# Shaping a minibinder for an AsnC family regulator

A methionine on one of the target's helices sits among hydrophobic side chains from two binder helices. Nearby, a target strand pairs with a binder strand. The target is an AsnC family transcriptional regulator from Alphaproteobacteria, possibly a single domain of it.

Target sequence: MIDLDDFDRRLLALVRHDNLQPARILADKVGLSLSAVLRRLRRMREEKVIVADIAVVNPALTGSALTMHILVRMQQAGPQTMDAFAREIARHPEITGAWDVTGDDDFLLKVQIGSMEEYDVFTRRALGEDKGVHSFKTMITIRHIIENDIARRPLRD

Starting binder sequence: MNERIQELILGRLSEEQAKELVELLKEWFRERGYPDFYVFVRYEGGVLTIEMIAKSAVEEEAQ

Backbone model:
């Protein structure tokens, strides 16, 4: 079902670094016909092996220069509470990453905003006590060292 | 002052600037008011954090 052969893995390695390469160039690099490359890439997109084809935009140039990470602790830690908050998270476009985490807190959020006024509006809307939140702790990013480079890790066997 | 906060929060911060930002944020949050949460702003070990804790949760733990 999700069975990737060596050609699929080599194609993935190439496209994750440059997804704008012509398929003819990919075909030459991996030793397949153009049609074989196109068929494999279409299948991998349909099966969500390739989950997205998007441009990554610099948020500082588009008015969202502040990156914040927020640890959220819920008042009650049960499956219904966690699922309800996960659905709440999806409603707020300021949240660009969200994870269930181990430890004393329940969620880690990555948030992109442009000002402390936006932070104030966002936290009152999304992280209120009425959402089941016990507490949250915000860490403000001072410097971006590595961000949005999901192709860094080589594909594994 | 909002202008100074925006200037500091977007820049690289010295230790002294981080301490200044903490005090400005404390005053900023005090003026805005949060009816349901206590707000703590800290700078410790080179890390600036804003922590908000539901007042109801603190009252329960204080018993």
């Amino acid at each position: 079902m999700i069975d990737l052969d060596d050609f699929d893995r080599r194609l993935l390695a190439l496209v994750r670094h440059d997804n704008l390469q012509p398929a003819r160039i990919l075909a030459d690099k991996v030793g397949l016909s153009l049609s074989a490359v196109l068929r494999r890439l279409r299948r991998m997109r349909e099966e969500k092996v390739i989950v997205a084809d998007i441009a990554v935009v610099n948020p500082a140039l588009t008015g969202s220069a502040l990156t914040m990470h927020i640890l959220v602790r819920m008042q009650q830690a049960g499956p219904q509470t966690m699922d309800a908050f996960a659905r709440e998270i999806a409603r707020h476009p300021e949240i660009t990453g969200a994870w269930d985490v181990t430890g004393d807190d329940d969620f880690l959020l990555k948030v992109q905003i442009g000002s402390m006024e936006e932070y104030d509006v966002f936290t009152r809307r999304a992280l209120g006590e009425d959402k089941g939140v016990h507490s949250f702790k915000t860490m403000i990013t001072i410097r971006h060292i590595i961000e949005n480079d999901i192709a860094r890790r080589p594909l594994r066997d | 002052m909002n202008e100074r906060i925006q200037e500091l929060i977007l820049g690289r911060l010295s230790e002294e600037q981080a301490k200044e930002l903490v005090e400005l944020l404390k005053e900023w949050f005090r003026e805005r008011g949060y009816p349901d949460f206590y707000v703590f702003v800290r700078y410790e070990g080179g890390v600036l954090t804003i922590e908000m804790i539901a007042k109801s949760a603190v009252e329960e733990e204080a018993q």

The binder has 63 residues, and every residue named with a higher number, including that methionine, Met116, belongs to the target. All structures and binding changes here are computed predictions, not laboratory observations. Each step makes one or more swaps in the working design, the best binder so far.

## The paired strand and the helices beside it

### Step 1

Problem: True or false: the M52W variant is predicted to outperform the starting binder.

Solution: False, the two are predicted to tie, and Met52 stays. On the binder's second strand, either residue lies against target Tyr119 and Phe136 and pairs with the Phe136 backbone. Tryptophan adds a hydrogen bond to Tyr119, to no evident benefit.

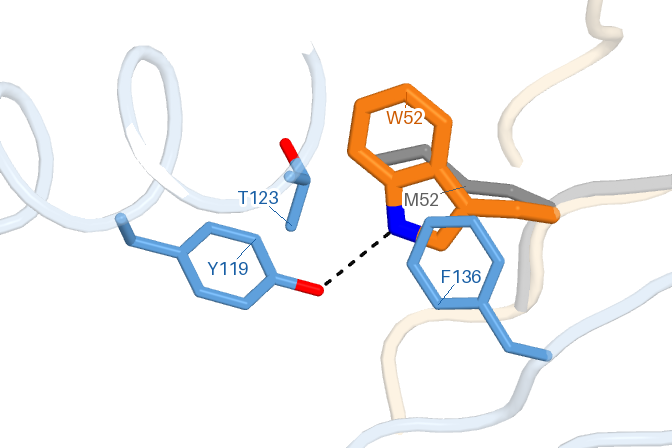
M52W is shown with the old side chain in gray, the new one in orange, and target Tyr119, Thr123 and Phe136 in blue. The close-ups each come from a single predicted structure, whose polar contacts are dashed; the description keeps to bonds found in a majority of the models.

### Step 2

Problem: Should I expect W28F with G33P to boost binding?

Solution: Yes, a boost is predicted, and both swaps enter the working design. On the second helix, Phe28 keeps tryptophan's contacts with target Met116, Glu117 and Asp120. In the following loop, Pro33 keeps glycine's backbone hydrogen bond to Arg124. Binder Arg32 loses its salt bridge to Asp120. A better-fitting ring or a stiffer loop may explain the gain, but neither swap is tested alone.

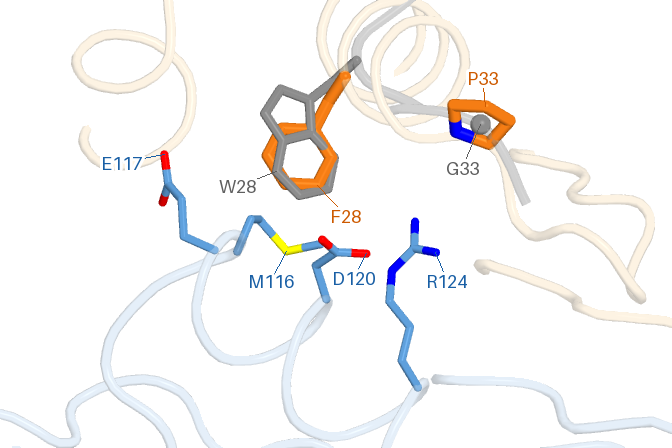
W28F and G33P appear with target Met116, Glu117, Asp120 and Arg124.

### Step 3

Problem: What is the net effect on predicted binding of I9A with I53M?

Solution: A net loss, so both are dropped. Ile9, on the first helix, nestles against target Leu66, Met116 and Ile140, whereas alanine only grazes that area. Strand residue 53 touches Ser135 either way. The emptied hydrophobic patch is the likelier cause, though the pairing leaves this open.

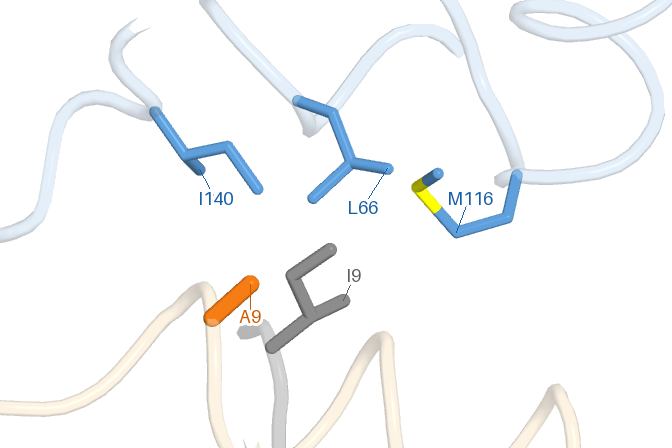
I9A is shown with target Leu66, Met116 and Ile140.

### Step 4

Problem: Does the variant with R32Q and E61R outperform the working design?

Solution: No, it is predicted to underperform, and neither swap stays. Loop residue 32 keeps its backbone hydrogen bond to target Arg124, and residue 61, on the third helix, only brushes His134 before and after. Both swaps alter charge, but the contacts do not explain the decline.

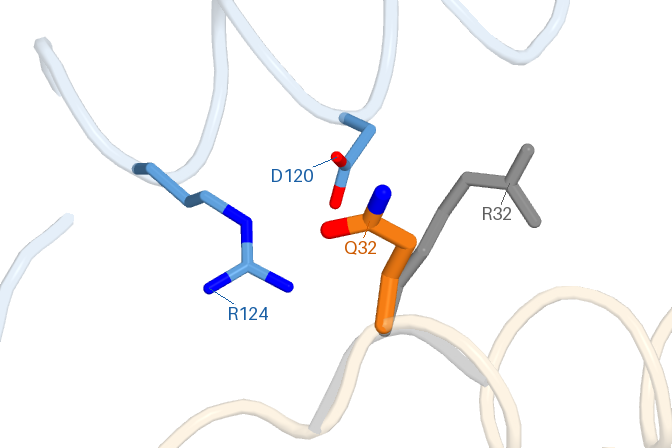
R32Q is shown with target Asp120 and Arg124.

### Step 5

Problem: True or false: R12D with L48V would beat the working design in predicted binding.

Solution: True, and both carry forward. On the second strand, Leu48 merely skims target Thr138, Met139 and Ile140, while Val48 forms a backbone hydrogen bond with Ile140. Loop residue 12 goes from faint contact with Arg143 to no stable contact. Valine's preference for strands may extend the pairing, and removing a positive charge near Arg143 may also help.

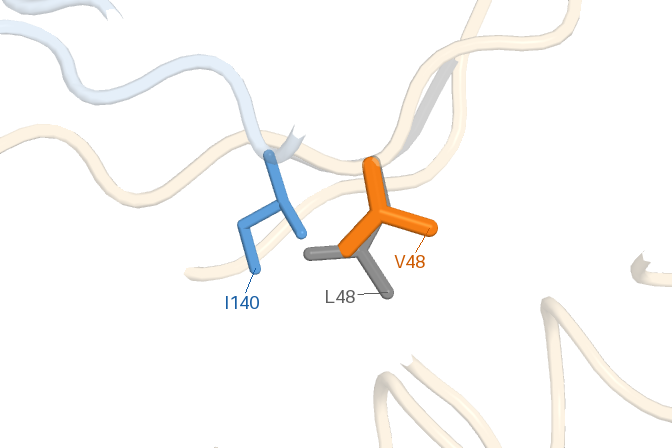
L48V appears beside target Ile140.

## Around Met116 and Leu66

### Step 6

Problem: Should I expect Q6E with F28L to strengthen binding?

Solution: No, expect a decline, and both are discarded. On the first helix, Gln6 touches target Leu66 and hydrogen bonds to the Gly114 backbone; Glu6 shifts to Ser115 and the Met116 backbone. Leu28 holds Met116 but gives up Glu117 and Asp120. Binder Ile9, Leu25 and Phe29 all lose Met116, suggesting that the pair loosens the hydrophobic cluster.

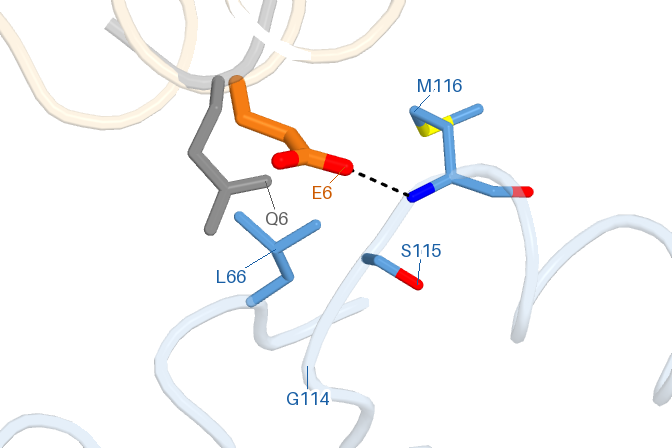
Q6E is shown with target Leu66, Gly114, Ser115 and Met116.

### Step 7

Problem: What is the net effect of introducing N2R and L25W?

Solution: A net loss in predicted binding, so neither is kept. Near the binder's N-terminus, Arg2 replaces a hydrogen bond to target Glu117 with a salt bridge. On the second helix, Trp25 adds Ile140 to leucine's contact with Met116. However, binder Ile9 loses Ile140, Gln6 loses Leu66 and Leu10 loses Ala65, so the bulky ring may be crowding the first helix.

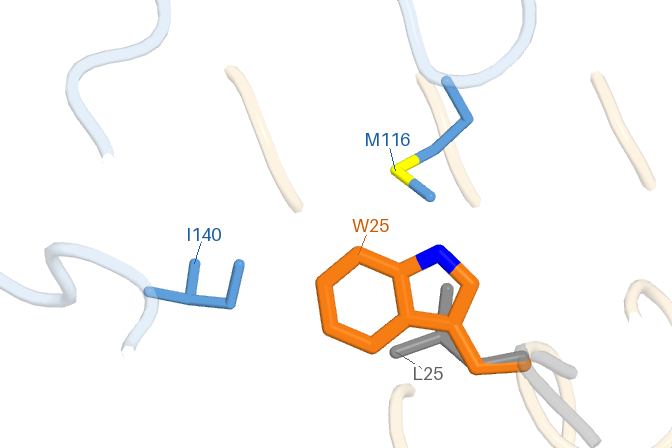
L25W appears with target Met116 and Ile140.

### Step 8

Problem: Does the variant with I9T and Y34P outperform the working design?

Solution: No, its modelled binding is weaker, and it is set aside. The smaller, more polar Thr9 keeps target Leu66 but loses Met116 and Ile140. In the loop, Tyr34 hydrogen bonds to Asp120 and Thr123 and leans on Arg124, while proline scarcely reaches Arg124. Either loss could matter.

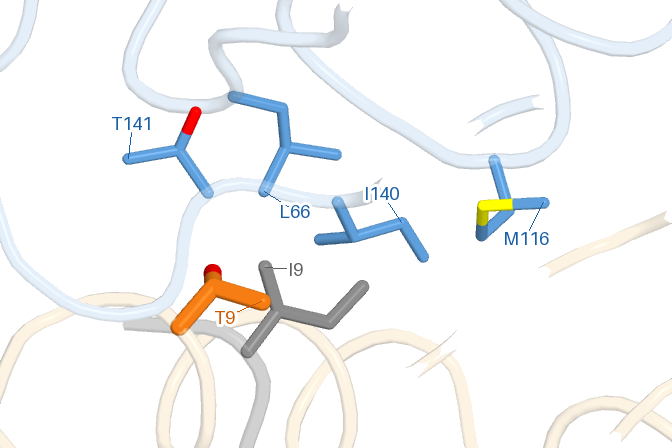
I9T is shown with target Leu66, Met116, Ile140 and Thr141.

## The rim of the site

### Step 9

Problem: True or false: A54L is expected to bind better than the working design.

Solution: False, a tie is expected, and Ala54 remains. Leucine preserves this strand position's contacts with target Glu129 and His134, including the backbone pairing, and also reaches Gln75. Binder Ser56 loses its hydrogen bond to Glu129, which may offset the addition.

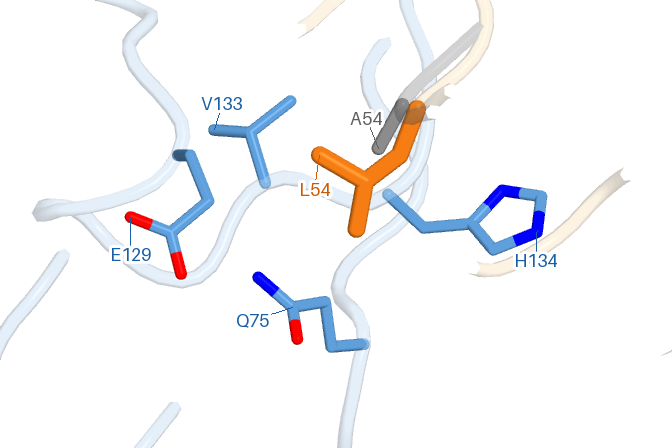
A54L appears with target Gln75, Glu129, Val133 and His134.

### Step 10

Problem: Should I expect L10F to boost binding?

Solution: No, expect no change, so Leu10 stays. Both side chains reach from the first helix to target Ala65 and Leu66. The ring finds no new partner, which suggests that leucine already covers the available surface.

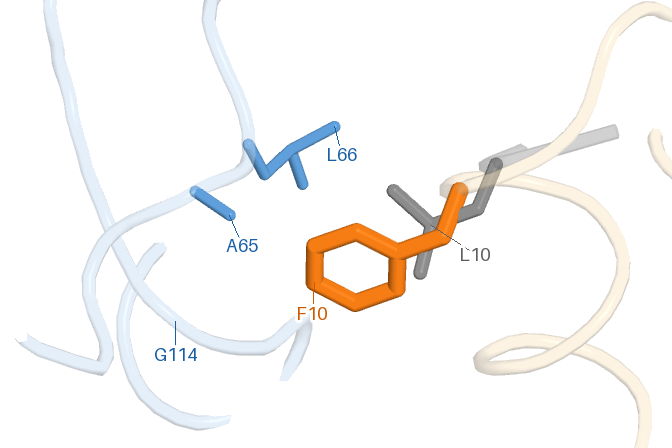
L10F is shown with target Ala65, Leu66 and Gly114.

### Step 11

Problem: What is the net effect on binding when the working design takes Y34E?

Solution: No net effect is predicted, and Tyr34 is retained. Glutamate trades tyrosine's hydrogen bonds to target Asp120 and Thr123 for a salt bridge with Arg124. It also brings a negative charge close to Asp120, so the gains and costs plausibly cancel.

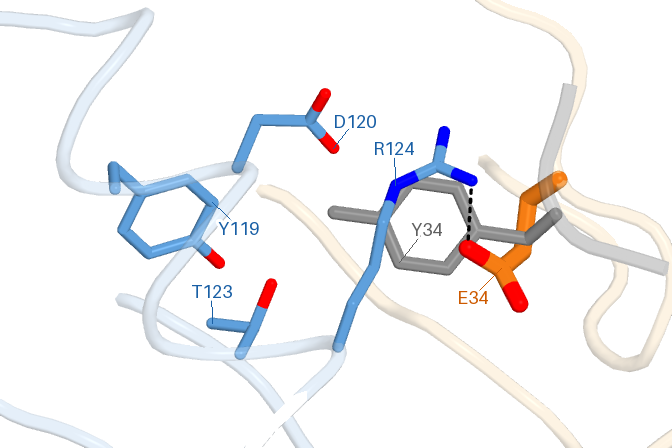
Y34E appears with target Tyr119, Asp120, Thr123 and Arg124.

### Step 12

Problem: Does the A57M variant outperform the working design at binding?

Solution: No, they are predicted to perform alike, and Ala57 stays. On the third helix, alanine touches target His134, and methionine extends to Gln75 as well. As with A54L, reaching Gln75 seems to offer little.

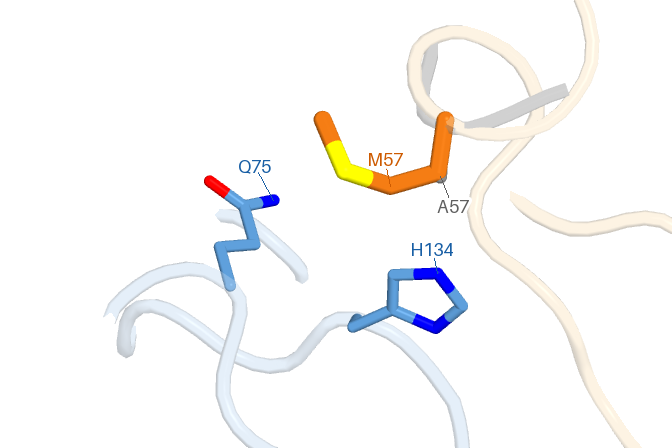
A57M is shown with target Gln75 and His134.

## The center of the site and its flanks

### Step 13

Problem: True or false: I50P with A54M would improve predicted binding.

Solution: False, the variant is predicted to underperform and is dropped. Pro50 keeps a backbone hydrogen bond with target Thr138 and rests against it, but loses isoleucine's contact with Tyr119. Met54 adds Gln75, much as the tolerated Leu54 does. Suspicion therefore falls on proline, which lacks an amide hydrogen and generally fits poorly within a strand.

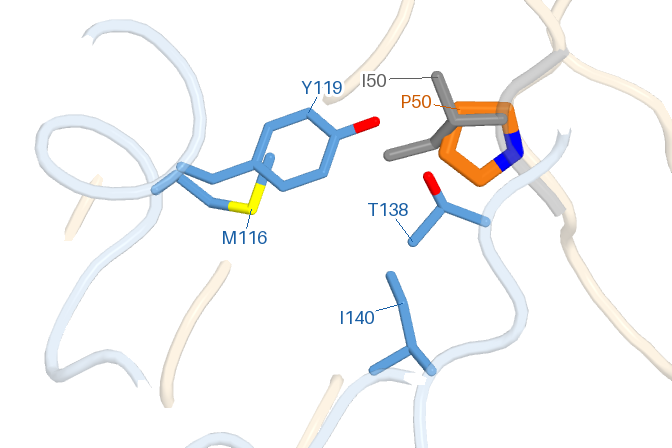
I50P appears with target Met116, Tyr119, Thr138 and Ile140.

### Step 14

Problem: Should I expect I9L to strengthen binding?

Solution: Yes, a gain is predicted, and Leu9 joins the working design. It keeps target Leu66, Met116 and Ile140 and also reaches Met68. Nearby, binder Asp12 now meets Arg143 and hydrogen bonds to the His144 backbone. Leucine matches isoleucine in size but branches farther from the backbone, a shape that apparently suits this hydrophobic patch better.

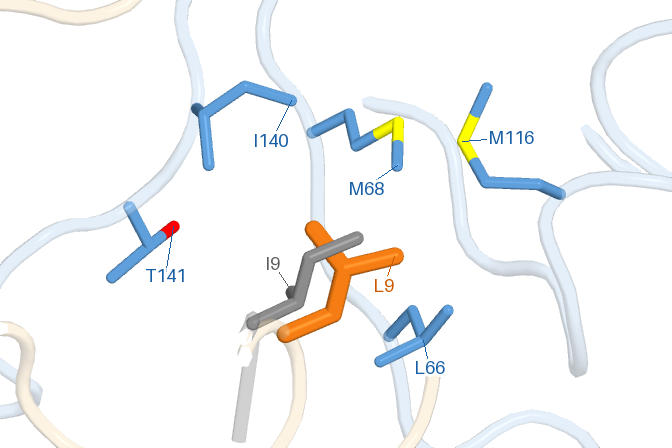
I9L is shown with target Leu66, Met68, Met116, Ile140 and Thr141.

### Step 15

Problem: What is the net effect on binding of E61R alone?

Solution: No net effect is predicted, so Glu61 remains. Here glutamate hydrogen bonds to target His134, while arginine makes no lasting contact, so the bond appears dispensable. This points toward R32Q as the cause of the decline in step 4, although the working design has since changed.

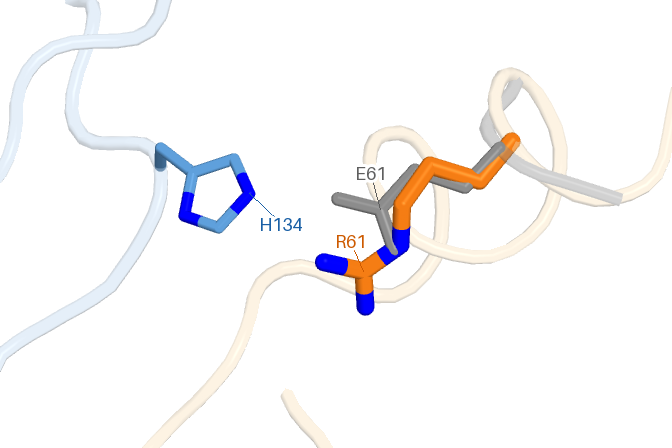
E61R appears with target His134.

### Step 16

Problem: Does the variant with D12F and M52W outperform the working design?

Solution: No, it underperforms in predicted binding, and both swaps are left behind. Phe12 still touches target Arg143 but loses the bond to His144, and binder Leu13 loses its backbone pairing with Ile142. Leu9 also slips off Met68. Trp52 keeps Phe136 and again hydrogen bonds to Tyr119. Since M52W alone ties in step 1, the disturbed loop is the likelier cause.

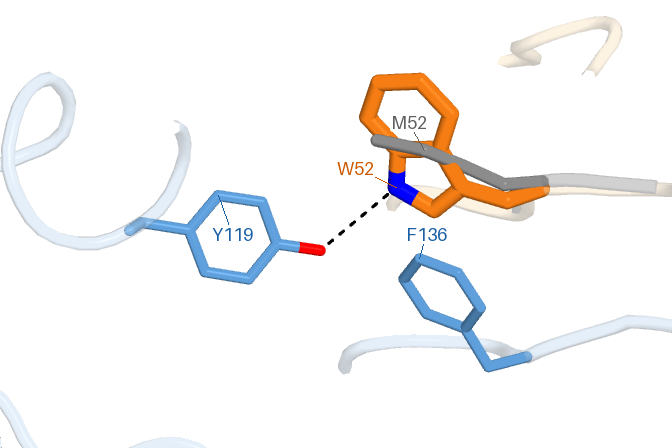
M52W is shown with target Tyr119 and Phe136.

## Polar contacts near Gly114 and Tyr119

### Step 17

Problem: True or false: Q6M with Y34N is predicted to outperform the working design.

Solution: False, they tie, and neither swap is adopted. Met6 exchanges glutamine's hydrogen bond to target Gly114 for packing across Leu66, Gly114 and Ser115. Asn34 stays against Arg124 but loses the bonds to Asp120 and Thr123. The added packing, or a new salt bridge from binder Arg32 to Glu117, may compensate.

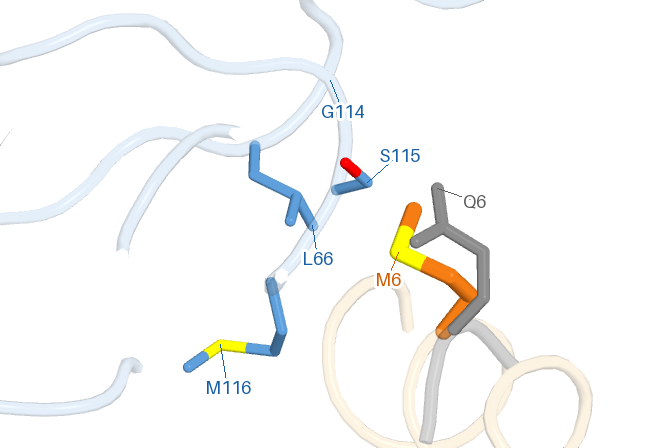
Q6M appears with target Leu66, Gly114, Ser115 and Met116.

### Step 18

Problem: Should I expect Q6M with I53V to boost binding?

Solution: No, expect no change, and the working design stands. Met6 makes the same trade as before, and Val53 touches target Ser135 just as isoleucine does. In both Q6M variants, binder Leu10 gains Ala65 while Ile5 loses Met116, suggesting that the first helix simply redistributes its contacts.

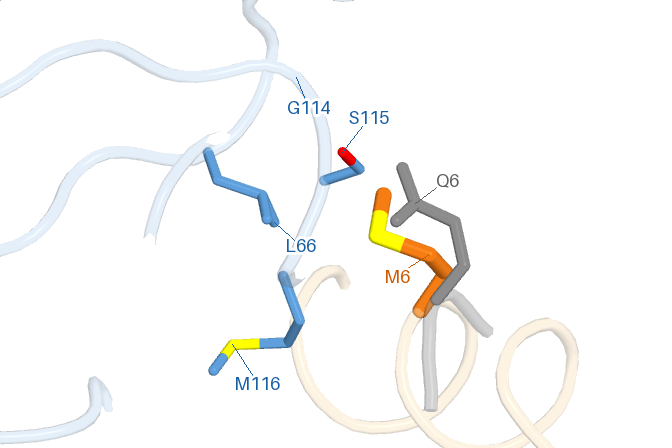
Q6M is shown among target Leu66, Gly114, Ser115 and Met116.

### Step 19

Problem: What is the net effect of combining F28Y and M52Q?

Solution: No net effect on modelled binding, so neither is kept. Tyr28 retains target Met116 and Asp120 but loses Glu117. Gln52 preserves the packing and backbone pairing with Phe136 and adds a hydrogen bond to Tyr119. With tryptophan also tolerated there, the backbone at position 52 seems to matter more than the side chain.

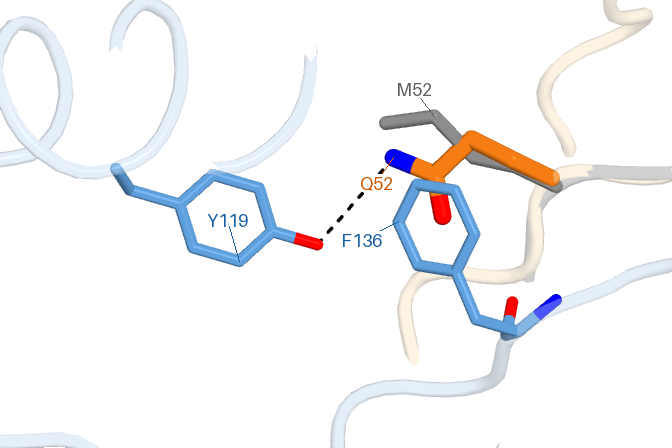
M52Q appears with target Tyr119 and Phe136.

## The whole interface

The best design carries I9L, R12D, W28F, G33P and L48V. It is predicted to bind far better than the starting binder, and its interface is modelled with confidence.

Final binder sequence: MNERIQELLLGDLSEEQAKELVELLKEFFRERPYPDFYVFVRYEGGVVTIEMIAKSAVEEEAQ

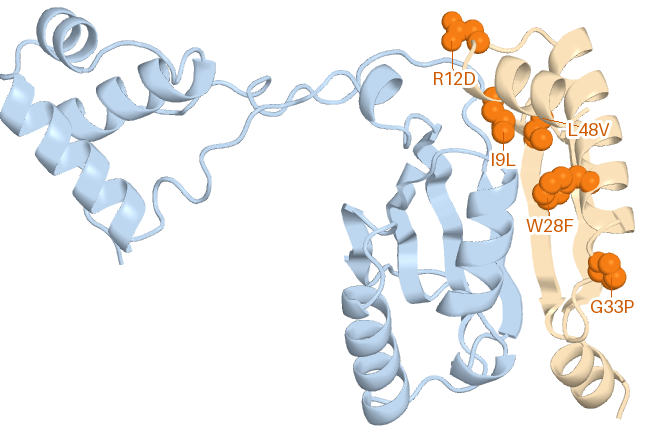
The whole final complex shows the target in pale blue and the binder in pale orange, with side chains that differ from the start as orange spheres.

## What this target wants from a binder

The predictions favor a close-fitting hydrophobic cluster around target Met116, built from binder Ile5, Leu9, Leu25, Phe28 and Phe29. Leucine at position 9, which also reaches Leu66, Met68 and Ile140, is the only gain traced to a single swap. Position 28 appears to suit phenylalanine or tyrosine.

They also favor a continuous strand from binder Val48 to Ala54, paired with the target backbone from Ile140 to His134, with valine at 48 and a hydrophobic side chain at 50 against Tyr119. In the loops, the favored design has aspartate at 12 beside target Arg143 and His144, and arginine at 32 and proline at 33 beside Arg124.

The changes to avoid, each inferred from paired swaps, are a small or polar residue at 9, a bulky ring at 12 or 25, glutamine at 32, proline at 50, and Q6E combined with F28L. Larger side chains at 10, 52, 54 and 57 are tolerated but bring no predicted gain, even when they add a contact.